Our target was the acyl-coenzyme A thioesterase THEM4 from Armatimonadota: MTDLLLDDGMCFGCGPDNPIGLRLSFAWNGDCYETRWTPQRTHQGWAGRVHGGMIGLVLDEILSRAALTRHGPHWVTAELTTRLVRPAQVGVPLVGQAWIESARPRLILCAGAVREQEGGALVATGQAKMMPVKR

We started from this 74-residue minibinder: DDEDELTEEELQRRRNRSMFRYFVRVFREAMAQPGPAGRLVARNTLRDAAGVLGPALTPAERRELRRMRREHAQ

Computed backbone of the complex, before any changes:
Amino acid sequence: MTDLLLDDGMCFGCGPDNPIGLRLSFAWNGDCYETRWTPQRTHQGWAGRVHGGMIGLVLDEILSRAALTRHGPHWVTAELTTRLVRPAQVGVPLVGQAWIESARPRLILCAGAVREQEGGALVATGQAKMMPVKR
Amino acid sequence: DDEDELTEEELQRRRNRSMFRYFVRVFREAMAQPGPAGRLVARNTLRDAAGVLGPALTPAERRELRRMRREHAQ
Repeated sequence: MTDLLLDDGMCFGCGPDNPIGLRLSFAWNGDCYETRWTPQRTHQGWAGRVHGGMIGLVLDEILSRAALTRHGPHWVTAELTTRLVRPAQVGVPLVGQAWIESARPRLILCAGAVREQEGGALVATGQAKMMPVKR
Repeated sequence: DDEDELTEEELQRRRNRSMFRYFVRVFREAMAQPGPAGRLVARNTLRDAAGVLGPALTPAERRELRRMRREHAQ
């Protein structure tokens, strides 16, 4: 039995079939992989504030997908570190960006940030170690 | 056999360099935009780079940050 990573459309981050998912879409802009997201009340922790875990989820999604799109669909997040710099507000559009720091046969290092779309104020930084699944 | 033997400290230093380069890219893209929106992004980027990296900036990076601040002030 080989390890298989199956995408059934229900990913919370990008799955088109997940009725409560974010349905994020992504594009490379040079060396930065980007997504845009306007948080809703259903993503809040305290009233009006985006749950910090949702910021982490968006970072995990964009960091892992940056690795996936450049290096194949067999990489998983082994470590995710987030630093929450500033609260994100419900209804304020955000941009997430990710870049690959290094890629080795068994380890990809990615980094990223979440910023407000207007004004560019930093909301969070993130780093991930991506490791391959066995085949 | 492919394991990188970097300590956590060395890994963090490499990540700090990568993060600084990202902030420089954001600043340069913002300064290339005409009008006050780009200048606001550039200003916030300078503040956030200093806040995130702080004492972890290398002397060369501190010099570059000072240069960027002067450019923005024009």

The site was a face of beta strands and their neighbouring loops. The binder's first helix lay across the target's Trp99, Glu101 and Leu109, while its second met the loops carrying Arg86 and Gly119 to Leu122. All the structures and outcomes here were computed, and none was measured.

Carrying Glu3Asp, the binder was predicted to attach about as firmly as the starting design, which remained the current lead. In the binder's opening loop, glutamate had no lasting partner. Aspartate's backbone hydrogen-bonded to target Arg104, to no evident benefit.

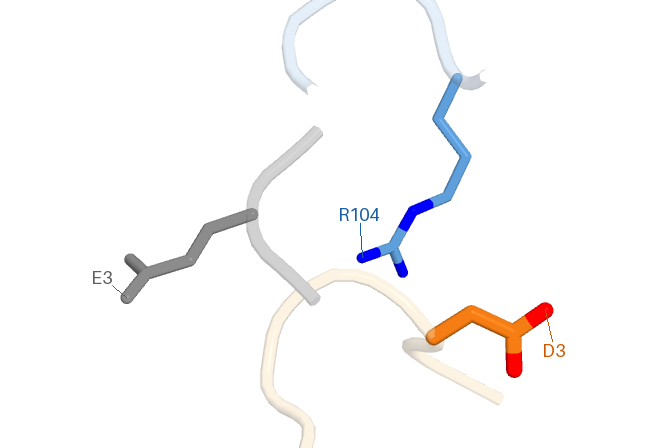
Glu3Asp near Arg104, with the old binder laid onto the new pose, the old side chain gray, the new one orange and target residues blue. These views use one predicted model apiece and draw its polar contacts as dashes; the text goes by what most predictions agree on, which may be fewer bonds.

Variant Asp48Glu, in the second helix, was predicted to lower affinity sharply. Both acids formed a salt bridge with target Arg86 and rested against Leu122, but only aspartate hydrogen-bonded to the Leu122 backbone. The extra methylene probably spoiled that fit.

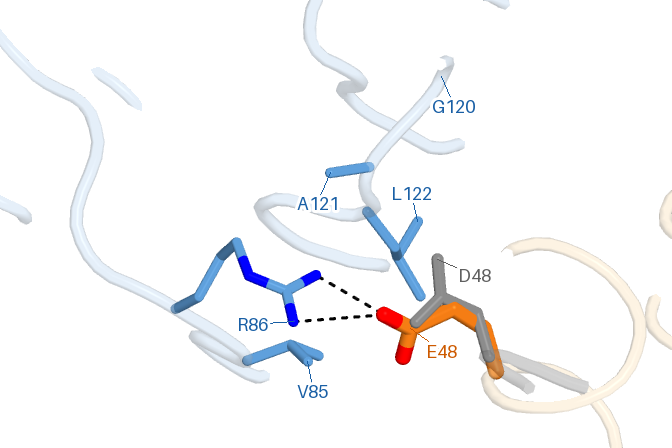
Asp48Glu beside target Arg86 and Leu122.

With Glu29Gln, the binder formed a stronger modelled interaction, and this became the current lead. Neither side chain at this first-helix position held a target contact, and binder Arg25 stopped touching target Cys32, so the contacts did not explain the gain.

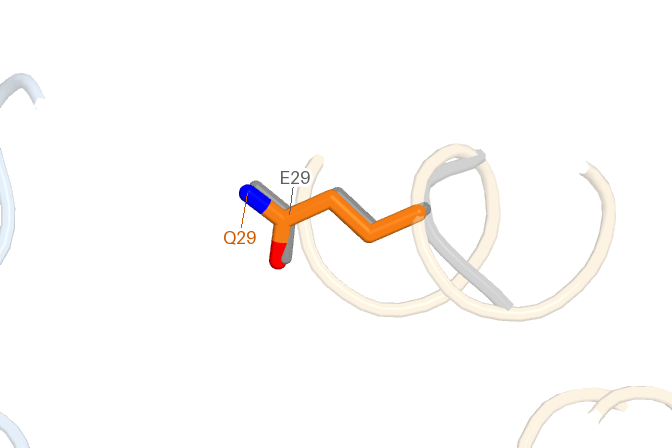
Glu29Gln, with no target residue near enough to draw.

The Leu11Ile variant was compared with the current lead, and its predicted binding was equivalent, so it was not kept. Either hydrophobic side chain reached from the first helix to target Leu109. Binder Glu3 and Leu6 also picked up contacts with target Arg104.

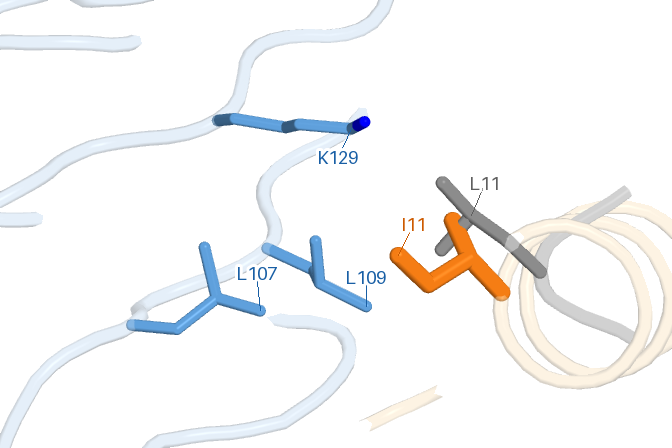
Leu11Ile among target Leu107, Leu109 and Lys129.

The computed affinity with Leu6Val and Tyr22Asp fell far below that of the current lead. Binder Leu6 had only grazed target Leu109, whereas Tyr22 had covered target Cys32, Gln97, Trp99 and Ala113 and hydrogen-bonded to Gln97 and Arg115. The variant could not be placed reliably. Trading that ring for a small acid was a plausible cause, though the edits were not separated.

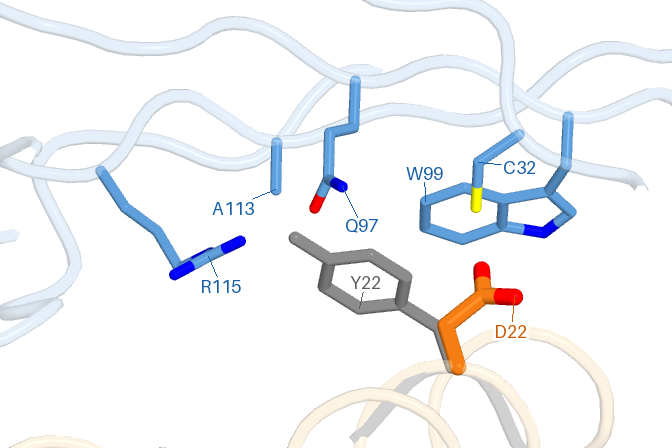
Tyr22Asp laid onto the earlier design's pose, near target Gln97, Trp99 and Arg115.

Carrying Leu11Val, the binder was expected to hold about as firmly as the current lead, which stayed. Valine still reached target Leu109, suggesting that a smaller hydrophobic group sufficed. Binder Glu3 and Arg15 gained hydrogen bonds to target Arg104 and Ala128, respectively.

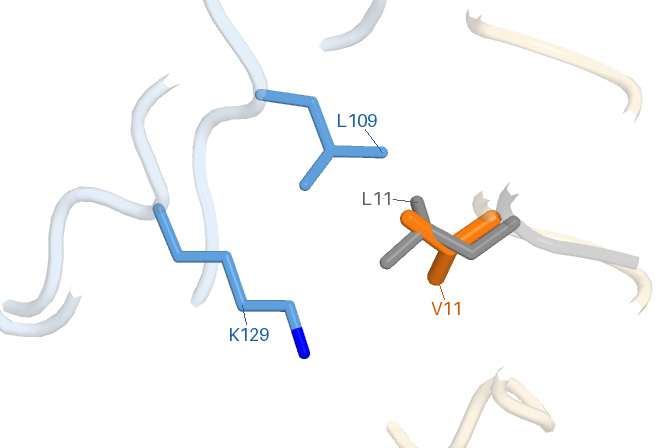
Leu11Val beside target Leu109 and Lys129.

Variant Asp48Trp came out as strongly affinity-lowering in the prediction, with no trustworthy bound arrangement. Tryptophan could not reproduce aspartate's salt bridge to target Arg86, and was probably too bulky to sit where the acid had bonded to the target's Leu122 backbone.

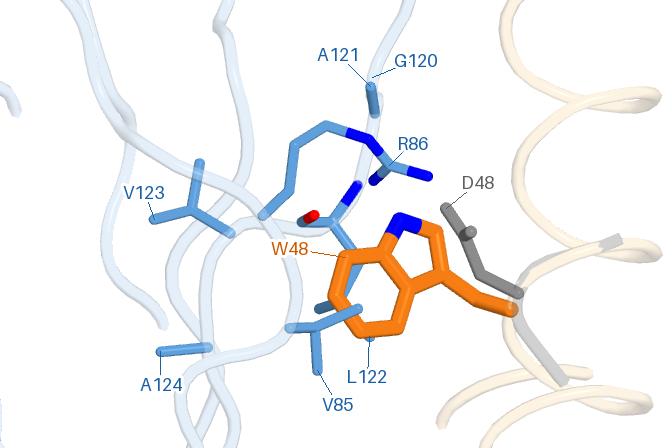
Asp48Trp laid onto the earlier design's pose, near target Arg86 and Leu122.

With Phe23Gln, the modelled interaction was weaker than the current lead's. The first-helix ring had leaned on target Leu122, which polar glutamine scarcely reached, and binder Val52 lost its contact with target Thr125. Reduced hydrophobic cover likely accounted for the drop.

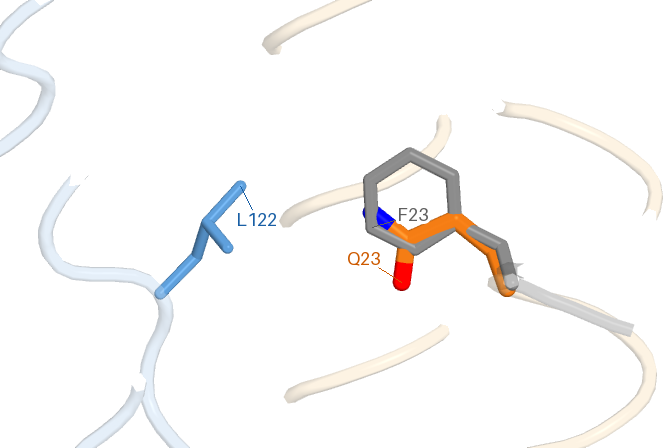
Phe23Gln beside target Leu122.

The variant combining Met19Tyr and Val41Asn was predicted to bind worse. Tyrosine kept methionine's contacts with target Trp99 and Thr125 and added hydrogen bonds to Gly112, Gly126 and Gln127. Asparagine, on the second helix, kept target Gly119 but lost Gly120. Binder Phe23 and Val52 also let go of target Leu122 and Arg83, so local gains may have come at the expense of the wider fit.

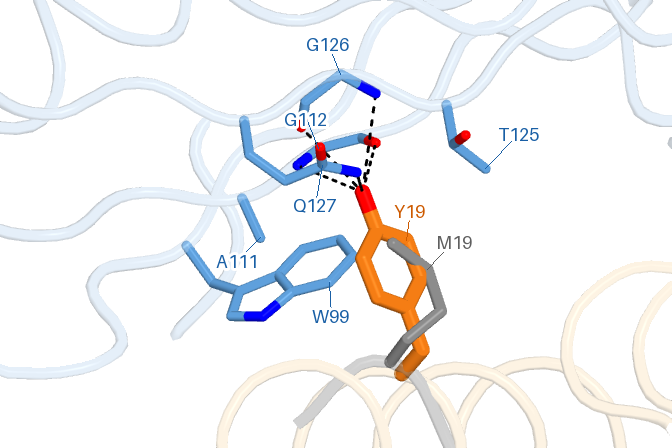
Met19Tyr among target Trp99, Gly112, Thr125 and Gln127.

The predicted affinity conferred by Arg15Tyr exceeded that of the current lead, and the edit was carried forward. Arginine had lain against target Gln127. Tyrosine kept that contact, added Leu109 and Ala111, and hydrogen-bonded to the Ala128 backbone. A ring apparently suited this largely nonpolar patch, even though binder Ser18 lost its hydrogen bond to target Glu101.

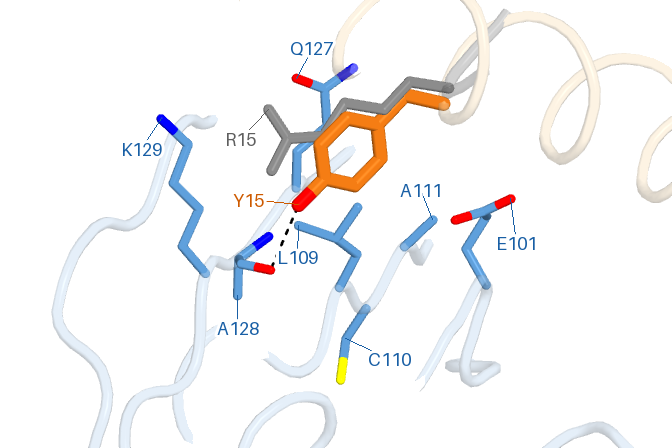
Arg15Tyr among target Leu109, Ala111, Gln127 and Ala128.

Carrying Val41Ile, the binder was predicted to attach with similar firmness, leaving the current lead in place. Both residues sat against the target's Gly119 and Gly120, and the added carbon found no new partner.

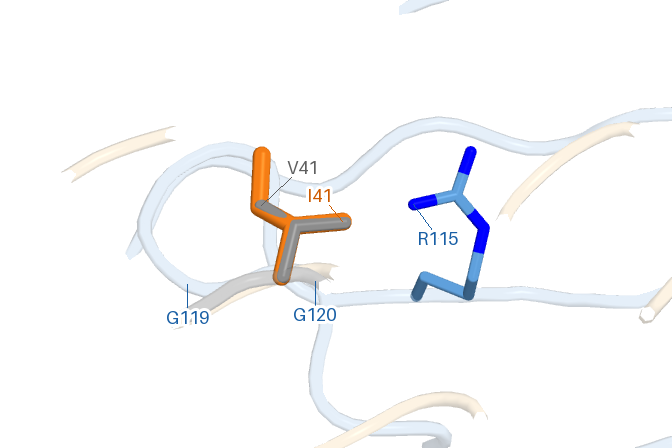
Val41Ile beside target Gly119 and Gly120.

The variant pairing Phe23Gln with Arg47Met was computed to lower affinity. Glutamine exchanged the ring's contact with target Leu122 for a hydrogen bond to Arg115, while methionine removed a positive charge near target Arg86. Since Phe23Gln had already hurt alone, the missing ring was the likelier cause.

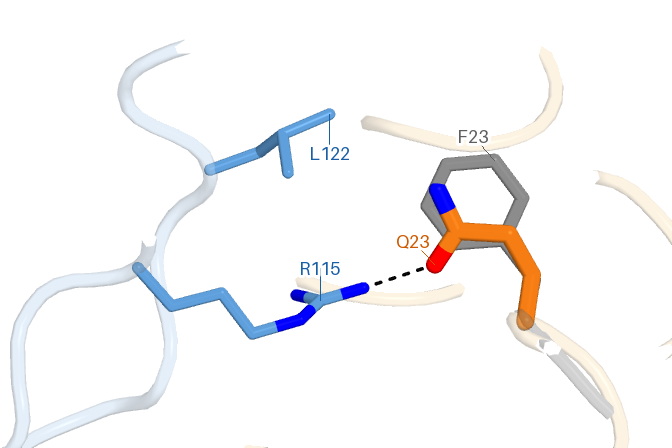
Phe23Gln near target Arg115 and Leu122.

With Leu11Arg and Arg14Trp, the binder formed a weaker predicted interaction than the current lead. Position 11 gave up target Leu107 and Leu109 and brought a positive charge near Lys129, which lost its salt bridge to binder Glu8. Tryptophan, like the arginine it replaced, touched target Glu101. Repulsion and lost packing seemed plausible causes, but neither edit was tested alone.

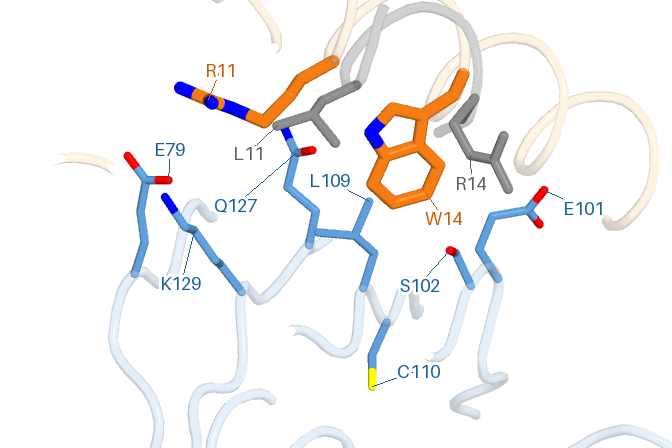
Leu11Arg and Arg14Trp near target Glu101, Leu109 and Lys129.

The Leu11Ile and Tyr15Phe variant was judged better in predicted binding and became the current lead. Isoleucine touched target Leu109 and Lys129, where leucine had touched Leu107 and Leu109. Phenylalanine retained target Leu109, Ala111 and Gln127 without tyrosine's hydrogen bond, which therefore seemed dispensable. Leu11Ile had been neutral on an earlier design, but here the credit belonged to the pair.

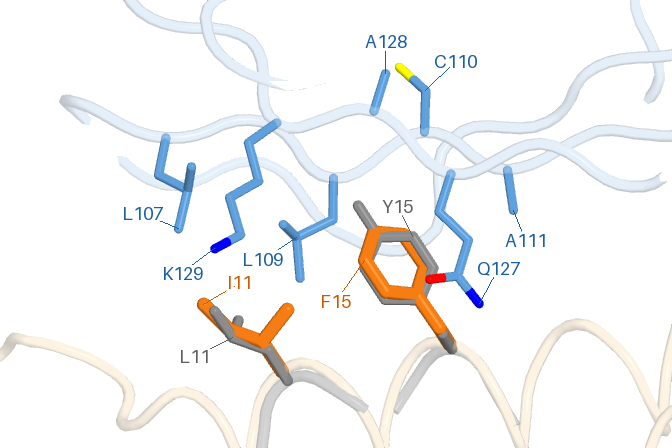
Leu11Ile and Tyr15Phe among target Leu109, Ala111, Gln127 and Lys129.

The computed affinity with Glu8Asp roughly equalled that of the current lead, which was retained. The shorter first-helix acid preserved the salt bridge to target Lys129 and no longer sat close to the negatively charged Glu79, suggesting that this proximity had cost little.

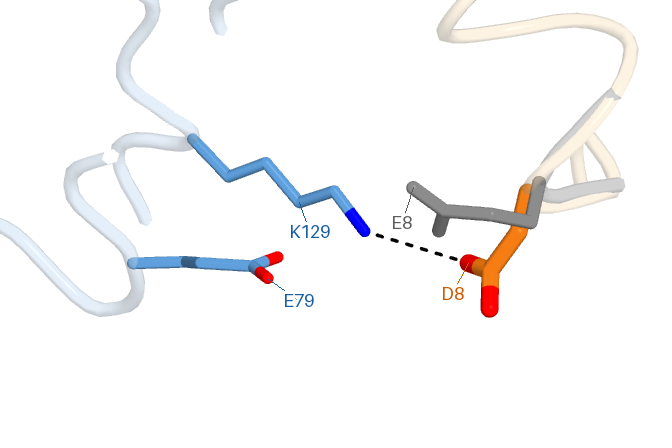
Glu8Asp near target Glu79 and Lys129.

Carrying Arg14Asn and Ser18Lys, the binder was expected to attach less firmly. Both new residues touched target Glu101, but arginine's salt bridge to it and contact with Leu109 were gone, as was serine's hydrogen bond to target Trp99. Either edit could have been responsible.

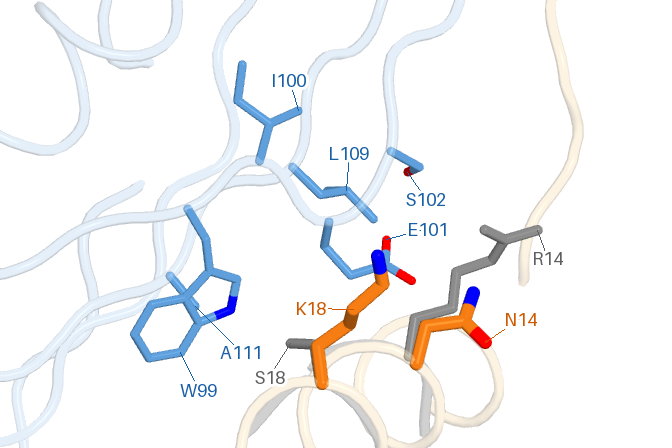
Arg14Asn and Ser18Lys near target Trp99, Glu101 and Leu109.

The variant with Arg21Glu and Tyr22Phe was predicted to preserve affinity, and was not adopted. Position 21 went from brushing target Glu101 to having no regular partner. Phenylalanine lost tyrosine's hydrogen bonds and its contact with target Cys32, yet lay against Gln97, Trp99, Ala113 and Arg115. The ring probably mattered more than the hydroxyl.

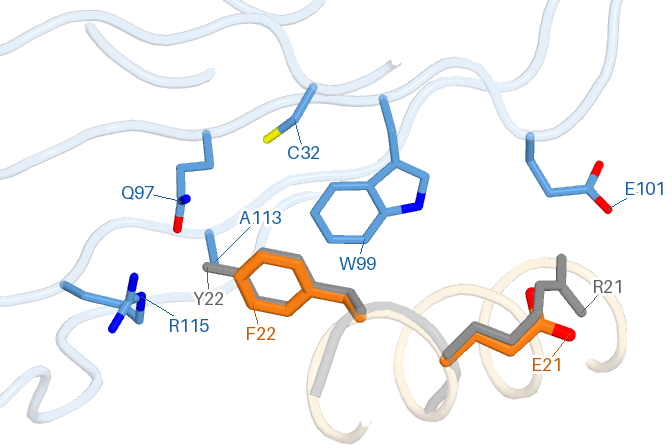
Arg21Glu and Tyr22Phe near target Gln97, Trp99, Glu101 and Arg115.

With Ile11Met and Tyr22Met, the modelled interaction was weaker than the current lead's. Binder Met11 kept isoleucine's partners, but Met22 held only target Cys32 and Trp99, losing Gln97, Ala113 and Arg115. Binder Phe15 also slipped off target Ala111. This again suggested a need for the ring at 22, without isolating it.

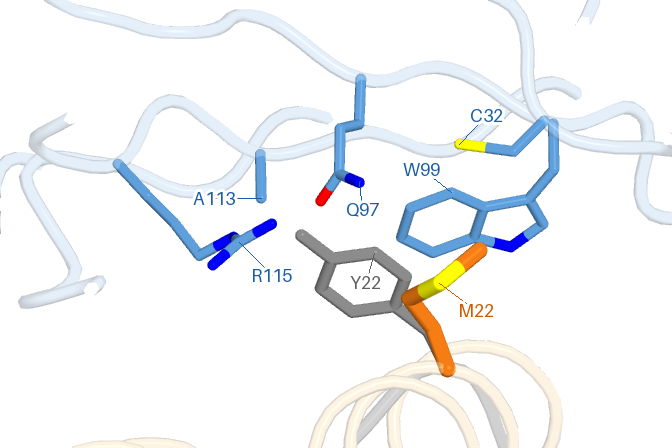
Tyr22Met among target Cys32, Gln97, Trp99, Ala113 and Arg115.

The best design carried Leu11Ile, Arg15Phe and Glu29Gln, had a confidently modelled interface, and was predicted to bind far better than the start: DDEDELTEEEIQRRFNRSMFRYFVRVFRQAMAQPGPAGRLVARNTLRDAAGVLGPALTPAERRELRRMRREHAQ

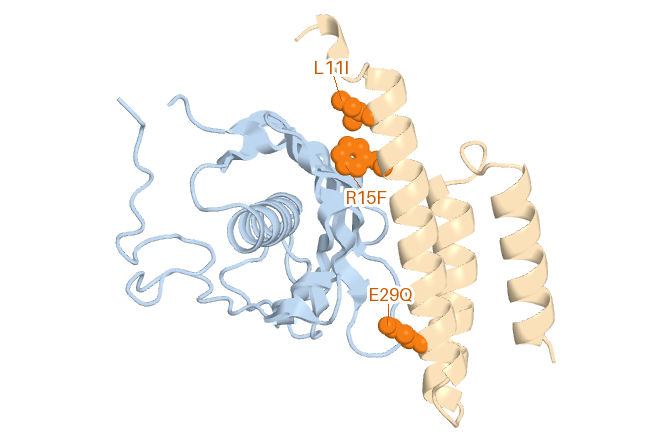
The final complex, with the target pale blue, the binder pale orange and the side chains that differed from the start as orange spheres.

So what did this target want? Along the binder's first helix, the predictions favored aromatic rings: at 15 over target Leu109 and Ala111, at 22 over Trp99 and Ala113, and at 23 against Leu122. They also favored a branched hydrophobic residue at binder position 11 and, for unexplained reasons, glutamine at 29. On the second helix they preferred Asp48, which engaged both target Arg86 and the Leu122 backbone. Either acid served at binder position 8, and valine or isoleucine at 41. Binder Arg14, Ser18 and Met19 seemed worth keeping, though they were changed only in paired edits.

The predictions argued against enlarging residue 48, removing the rings and, less certainly, placing a positive charge beside target Lys129. Extra hydrogen bonds were no dependable substitute for lost hydrophobic packing.